Side-chain swaps in a nanobody against a DUF192 domain-containing protein

The target is a DUF192 domain-containing protein from a Deltaproteobacteria bacterium.

Target sequence: MYRVTRLKDSRVFADPCEVADSILTRFQGLMGKSGLDSGTGLLIEPCNSIHTFFMRFAIDVAYLARDAGNYRVLAIRRGMVPWRVDFPVFGARAVLELPKDGAAALNEGDLLCLS

Starting nanobody, numbered sequentially rather than by an antibody scheme: QVQLVESGGGLVQPGGSLRLSCAASGSISGFGLMGWYRQAPGKQRELVAHISFFGSTRYADSVKGRFTISRDNAKNTVYLQMNSLKPEDTAVYYCNEYTKFLYGGMIYYTDENASWGQGTQVTVSS

A model of the two together, with the target as the first chain:
């Protein structure tokens, strides 16, 4: 479990944040839940495209590039709903999922640290 | 491991049409995110079109309105119908399938270790 902070102001965007870096199937993760718990996050790496096919709640999504030992925000999807197709964001290596509105203060170009 | 084989390339006059096919075999699974890319000599490989398993499509601006990507899931085949061809469309055309990961009611895709075909040459020449 990790903490996600923005370098410029040390703002916490997720604590705890789970990192999923496996091809293993985990169908019961977010399925059937009413949302991510407040203040939590999920980082998926490697990833640059998502489909929200069976998701049951809205989330905020940030597409991230690697920038040295940190992550740079390339694109943000606020309030992403189920049944959406988000085609690849080129340059992205990871996706950070936050509860709805968890990315409200996040901006493209922000530099994030996992600690 | 998925194997991809492109076919249907050839020599065509400007304004002509070609239909490319990409047949998938081997360890085939559902929910594949498939695409067509092209690479002209001395240039970087560039996206032409993507198609999701459920038929959603996205095109590069340079081909929008002229090219149509489609898929036949029963045949595990993706097609690229290319109309109103121009000399600038000359390239080797490749199809691919993104690596996928299912978690929490989501399908996650990456181009890391994506499956690629060997390519088919399309030449548009007056």
């Amino acid at each position: 479990m990790y903490r996600v902070t923005r370098l410029k102001d040390s703002r916490v965007f997720a604590d705890p944040c789970e990192v999923a870096d496996s091809i293993l199937t985990r169908f019961q993760g977010l399925m059937g839940k009413s949302g991510l718990d407040s203040g939590t996050g999920l980082l998926i790496e490697p990833c640059n495209s998502i489909h929200t096919f069976f998701m049951r709640f809205a989330i905020d999504v940030a597409y991230l590039a690697r920038d040295a030992g940190n992550y740079r925000v390339l694109a943000i999807r606020r309030g992403m709903v189920p049944w959406r197709v988000d085609f690849p964001v080129f340059g992205a290596r990871a996706v950070l999922e936050l509860p709805k509105d968890g990315a409200a203060a996040l901006n493209e170009g922000d530099l994030l640290c996992l600690s | 491991q998925v194997q991809l084989v492109e076919s249907g390339g050839g020599l065509v006059q400007p304004g002509g049409s070609l239909r490319l096919s990409c047949a998938a075999s081997g360890s085939i699974s559902g929910f594949g995110l498939m695409g067509w890319y092209r690479q002209a000599p001395g240039k970087q490989r560039e996206l032409v079109a993507h198609i999701s398993f459920f038929g959603s499509t996205r095109y590069a601006d340079s081909v929008k309105g002229r090219f149509t990507i489609s898929r036949d899931n029963a045949k595990n085949t993706v097609y690229l119908q290319m109309n109103s061809l121009k000399p600038e469309d000359t390239a080797v055309y490749y199809c691919n399938e993104y690596t996928k990961f299912l978690y929490g009611g989501m399908i996650y895709y990456t181009d890391e270790n994506a499956s690629w075909g060997q390519g088919t040459q399309v030449t548009v020449s007056s």

All structures, and all judgments of whether a swap strengthens, weakens or preserves binding, are computed rather than measured.

1. The Y98→L variant is predicted to bind less well than the starting nanobody, which remains the working design. In the binder's CDR3, Y98 rests against target P88, whereas the leucine variant cannot be placed reliably on the target. Aromatic rings stack well against proline, and a shorter, branched side chain may be a poor substitute.

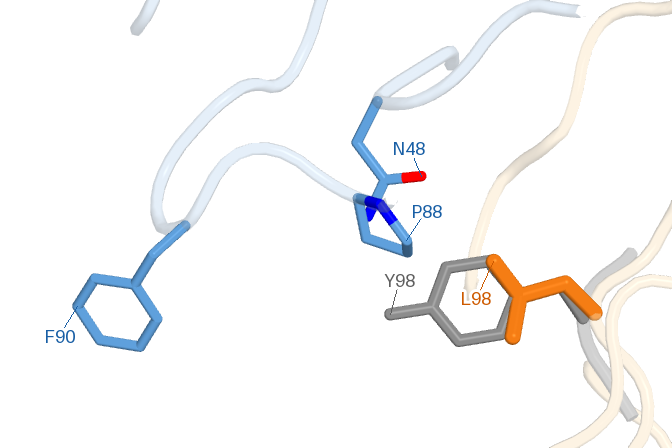
Y98→L near target N48, P88 and F90, with the old side chain in gray, the new one in orange and target residues in blue. The close-ups each come from a single predicted structure, whose polar contacts are dashed; some don't hold up in repeat predictions, and the text doesn't count them.

2. Of the working design and the F54→I/G105→S/Y109→T variant, the better predicted binder is the working design, by a wide margin. Binder F54, in CDR2, lies against target F53. In CDR3, G105 forms backbone hydrogen bonds with target F54 and M55, while Y109 pairs with the backbone of target N48 and S49 and hydrogen-bonds to target H51. The variant has no dependable docked structure, and the loss cannot be assigned to one swap.

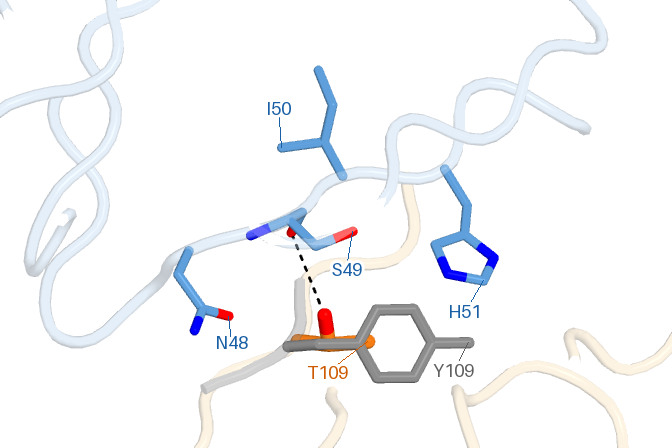
Y109→T with target N48, S49, I50 and H51.

3. With Y103→F/G104→A/Y108→K, the binder is predicted to fall far short of the working design. All three sites are in CDR3. Y103 contacts target R26 and L42, G104 skims target G29 to M31, and Y108 sits among target I44, C47 and I50 while hydrogen-bonding to E97. Lysine could in principle pair with that glutamate but lacks a ring to fill the nonpolar space. The variant's position is uncertain, however, and the swaps are not separated.

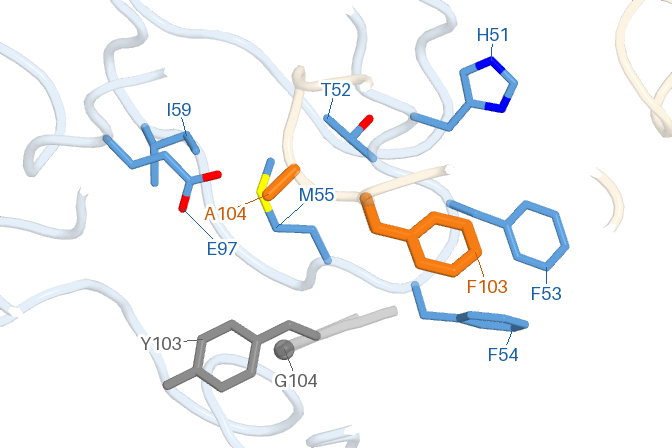
Y103→F/G104→A laid onto the earlier design's pose, with target H51 to M55, I59 and E97.

4. Against the target, the L33→I/F101→Y/D111→E form is expected to perform far worse than the working design. Binder L33, in CDR1, meets target F87 and P88. In CDR3, F101 lies against target S22, I23 and I44, and D111 only grazes target N48. Each swap is chemically conservative, yet together they leave no trustworthy model of the complex, and the original contacts do not reveal why.

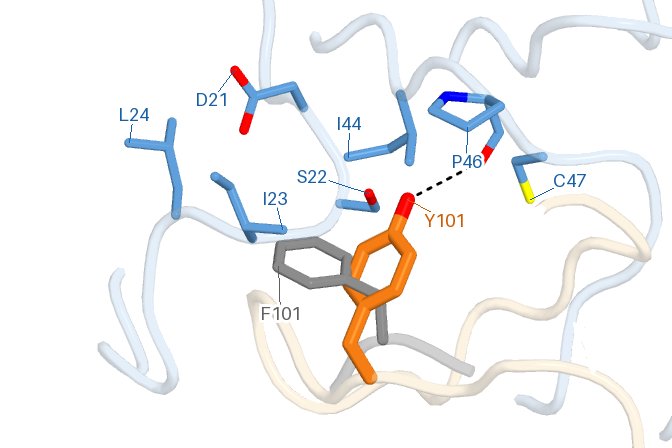
F101→Y with target D21 to L24, I44, P46 and C47.

5. The L33→I/K100→Y/D111→T variant is predicted to be far less able to bind, and it too fails to dock convincingly. Binder K100, in CDR3, has only marginal contact with target I23. This variant shares L33→I with the previous one, and moving the branch closer to the backbone could spoil the fit against target F87 and P88. Both variants also alter binder D111, so either position could be responsible.

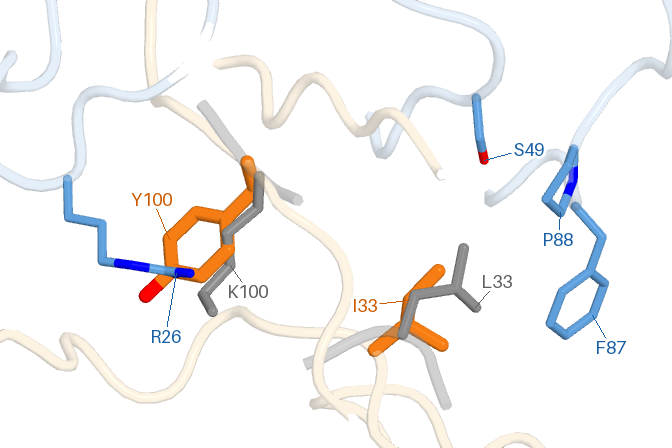
L33→I/K100→Y with target R26, S49, F87 and P88.

6. Between the working design and L33→V/G105→Y/I107→L, the computation strongly favors the working design. Valine shortens the binder side chain facing target F87 and P88. Tyrosine adds bulk where the binder's glycine approaches the backbone of target F54 and M55, and leucine reshapes a CDR3 residue lying along target H51. Crowding at position 105 is plausible, but with three swaps and no settled pose it remains conjecture.

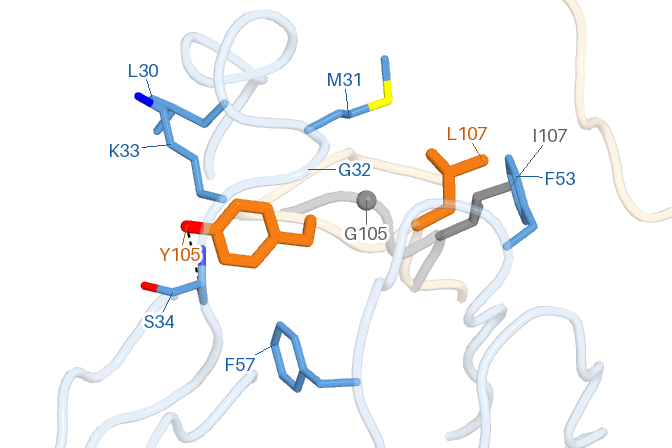
G105→Y/I107→L with target L30 to S34, F53 and F57.

7. With I107→L alone, the binder underperforms the working design in the prediction. Binder I107 forms a backbone hydrogen bond with target H51 and rests its side chain on the same residue. The leucine variant yields no reliable arrangement. Isoleucine favors an extended backbone, which may help hold this pairing in the present design, although leucine has the same backbone groups and a similar size.

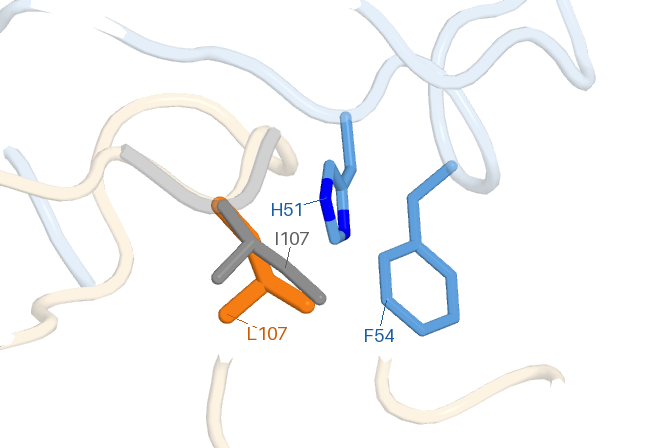
I107→L with target H51 and F54.

8. The Y109→I form is modelled as binding far worse than the working design. Besides its backbone pairing, binder Y109 lies over target S49 and H51 and hydrogen-bonds to the histidine. Isoleucine offers neither a flat ring nor a polar group, and the variant cannot be positioned with confidence. Together with the threonine in variant 2, this suggests that a side chain branched next to the backbone suits the site poorly.

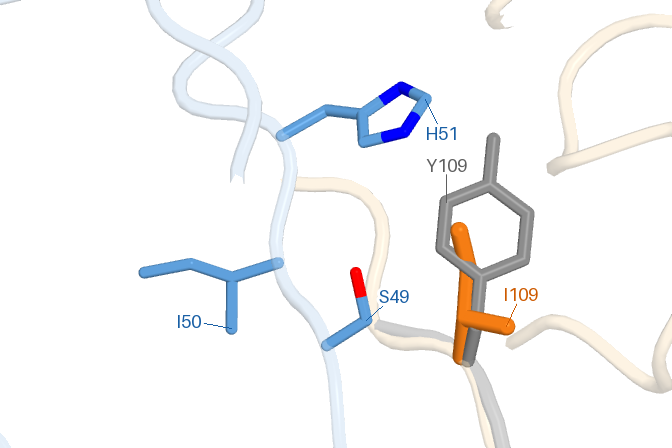
Y109→I with target S49, I50 and H51.

9. The L102→F variant is predicted to bind about as well as the working design and is not adopted. In CDR3, L102 forms a backbone hydrogen bond with target R26 and touches target F27. Phenylalanine moves both kinds of contact to target L30. Elsewhere, binder S56 loses its contact with target V85, and binder G105 loses its backbone bond to target F54. The loop appears to accommodate the ring by exchanging contacts, with no net benefit.

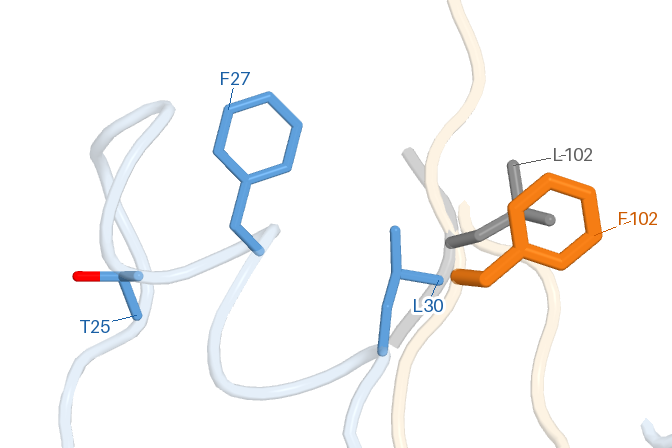
L102→F with target T25, F27 and L30.

10. Of the working design and the S52→A/K100→Y/L102→F variant, the better predicted binder is the variant, which becomes the working design. In CDR2, S52 only brushes target H51, V85 and F87, whereas alanine settles against V85 and F87. Binder F53 also gains contact with target F53. Binder Y100 has no consistent partner, and F102 gives up the backbone bond to target R26 and just grazes F27. Removing a hydroxyl beside nonpolar residues is a plausible source of the gain, but S52→A is not tested alone.

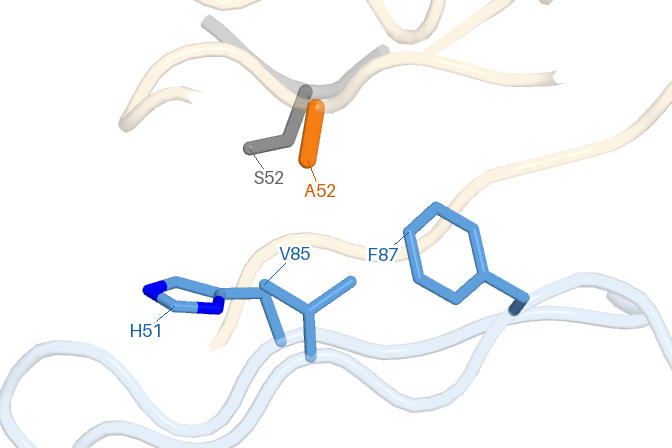
S52→A with target H51, V85 and F87.

11. With T57→M/R58→M/T110→L, the binder is expected to do far worse than the new working design. In CDR2, T57 is at the fringe of target F87, while R58 lies against that ring and hydrogen-bonds to the backbone of target P88. In CDR3, T110 contacts target P46. All three replacements are nonpolar, and methionine cannot reproduce the arginine's hydrogen bond. No credible complex emerges to show which change matters.

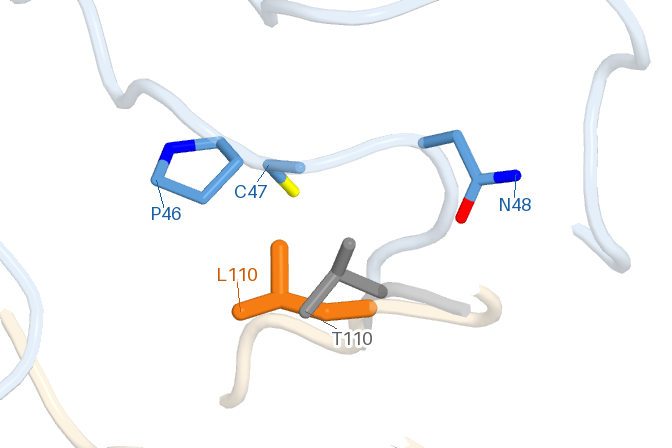
T110→L with target P46, C47 and N48.

12. Made on the current working design, the I107→L form performs on a par with it in the prediction and is not retained. Leucine keeps the backbone bond and side-chain contact with target H51 and also reaches target F53. The same swap is unfavorable in variant 7, so its effect evidently depends on the rest of the binder. The three adopted swaps may make the interface more tolerant here.

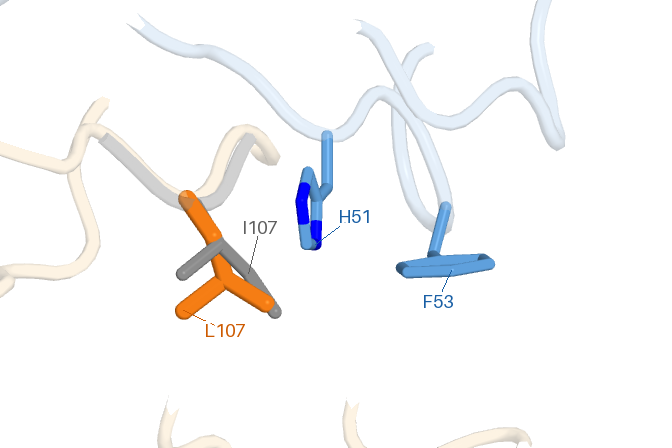
I107→L with target H51 and F53.

13. The Y109→H variant is computed to be about as able to bind as the working design, which keeps its tyrosine. Histidine preserves the backbone bonds to target N48 and S49 and the contacts with S49 and H51. It also hydrogen-bonds to target H51, which the tyrosine no longer does in this design. Set beside the isoleucine result, this suggests that a flat, polar ring matters more than that particular bond.

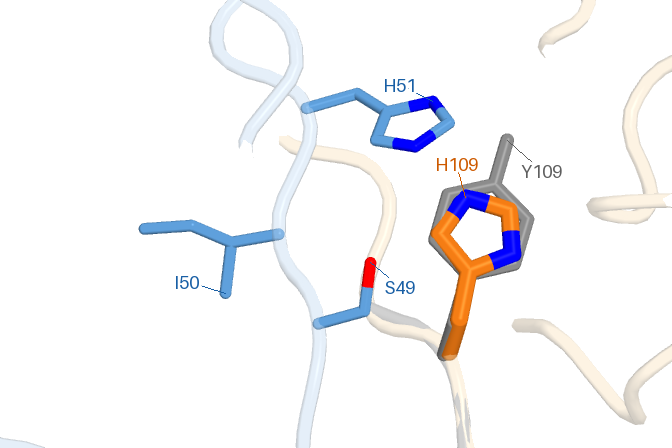
Y109→H with target S49, I50 and H51.

14. Between the working design and the F54→D variant, the prediction strongly favors the variant, and it becomes the working design. Binder F54 lies against target F53 and W83, whereas aspartate hydrogen-bonds to target H51. The aromatic patch stays covered, as binder F31 and F102 pick up target F53 and binder F53 reaches target W83. The small acidic residue probably supplies a partner for the histidine while making room for neighboring rings. The isoleucine included in variant 2 could not form such a bond.

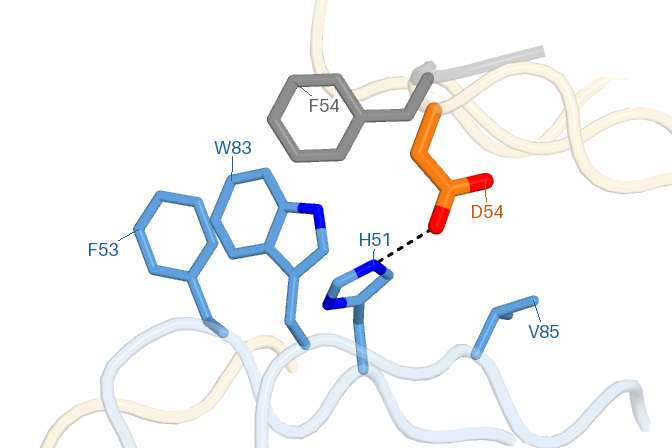
F54→D with target H51, F53, W83 and V85.

15. With Y98→K, the binder is predicted to underperform the working design. Lysine still touches target P88, binder M106 gains target I59, and binder D111 forms a hydrogen bond to target N48. However, framework residue L47 of the binder loses target F90. Since both leucine and lysine fare worse than tyrosine, an aromatic ring seems to be preferred beside the proline, even when other contacts appear.

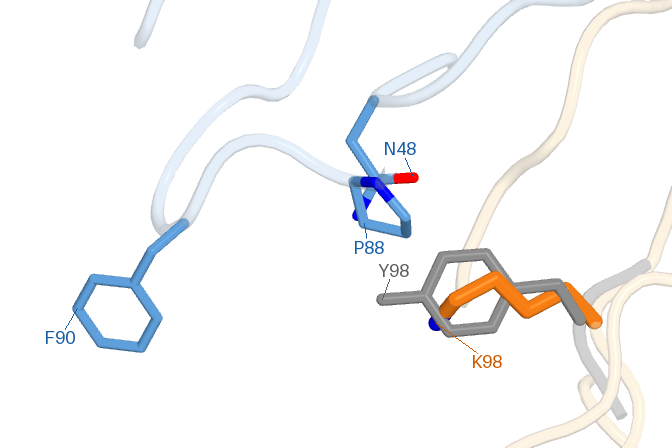
Y98→K with target N48, P88 and F90.

16. Against the target, the D111→T form is expected to perform far worse than the working design. Binder D111 makes only glancing contact with target N48, and threonine has no steady partner. Some distance away, binder F53 loses target W83. These changes hardly explain so large a drop. The aspartate may help to shape CDR3, which would also fit variants 4 and 5, where it is replaced.

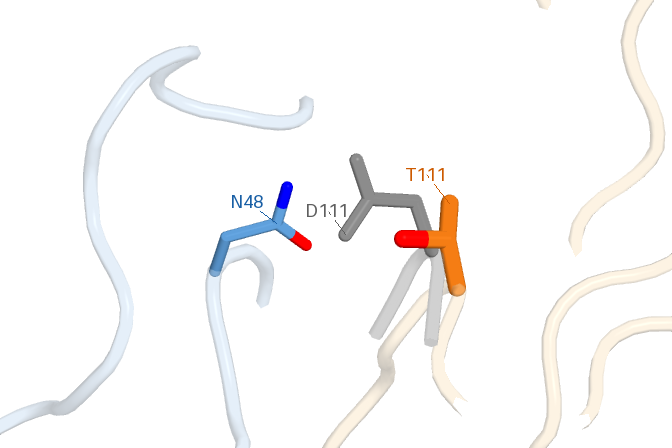
D111→T with target N48.

17. The R58→W/Y103→W/D111→T variant is predicted to be far less able to bind, and its placement is unresolved. Tryptophan at binder position 58 replaces the arginine that bonds to the backbone of target P88. At position 103 it enlarges a ring already fitted against target F27, L42 and I44. Because D111→T is strongly unfavorable alone, the result says little about either tryptophan.

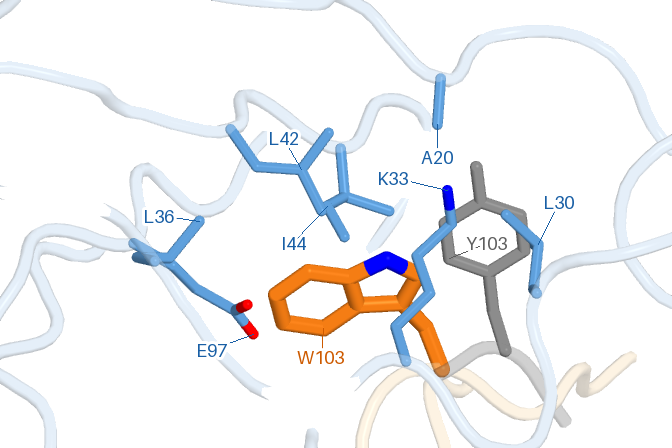
Y103→W with target A20, L30, K33, L36, L42, I44 and E97.

The best design overall is variant 14, which carries S52→A/F54→D/K100→Y/L102→F. It is predicted to bind far better than the starting nanobody, with moderate confidence in the modelled interface.

Final sequence: QVQLVESGGGLVQPGGSLRLSCAASGSISGFGLMGWYRQAPGKQRELVAHIAFDGSTRYADSVKGRFTISRDNAKNTVYLQMNSLKPEDTAVYYCNEYTYFFYGGMIYYTDENASWGQGTQVTVSS

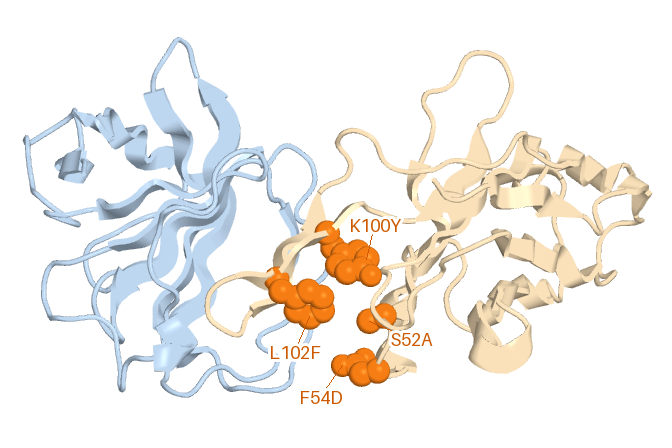
The final complex, with the target in pale blue, the binder in pale orange and the side chains that differ from the start as orange spheres.

The predictions favor a binder whose CDR3 pairs backbone to backbone with target N48, S49, H51 and F54, here through Y109, I107 and G105. Along this stretch, binder position 109 does best with a polar ring, either tyrosine or histidine, and position 107 takes isoleucine or, in some backgrounds, leucine. Binder M106, Y103 and Y108 cover nonpolar target surface that includes L42, I44, I50 and M55. Binder Y108 and E112 add polar links to target E97 and R93, although none of these residues is tested singly.

On the CDR2 side, the clearest gain comes from aspartate at binder position 54 facing target H51, with surrounding phenylalanines covering target F53 and W83. The target patch of V85, F87, P88 and F90 appears to suit a small nonpolar residue at binder position 52 and an aromatic ring at 98, supported by the binder's L33, Y37, L47, H50 and R58.

The predictions argue against isoleucine at binder position 109, leucine or lysine at 98, and threonine in place of D111, despite how little that aspartate touches the target. Replacements of binder L33, R58, Y103, G105 and Y108 occur only in unfavorable combinations, so the models support leaving them unchanged without establishing that each is essential.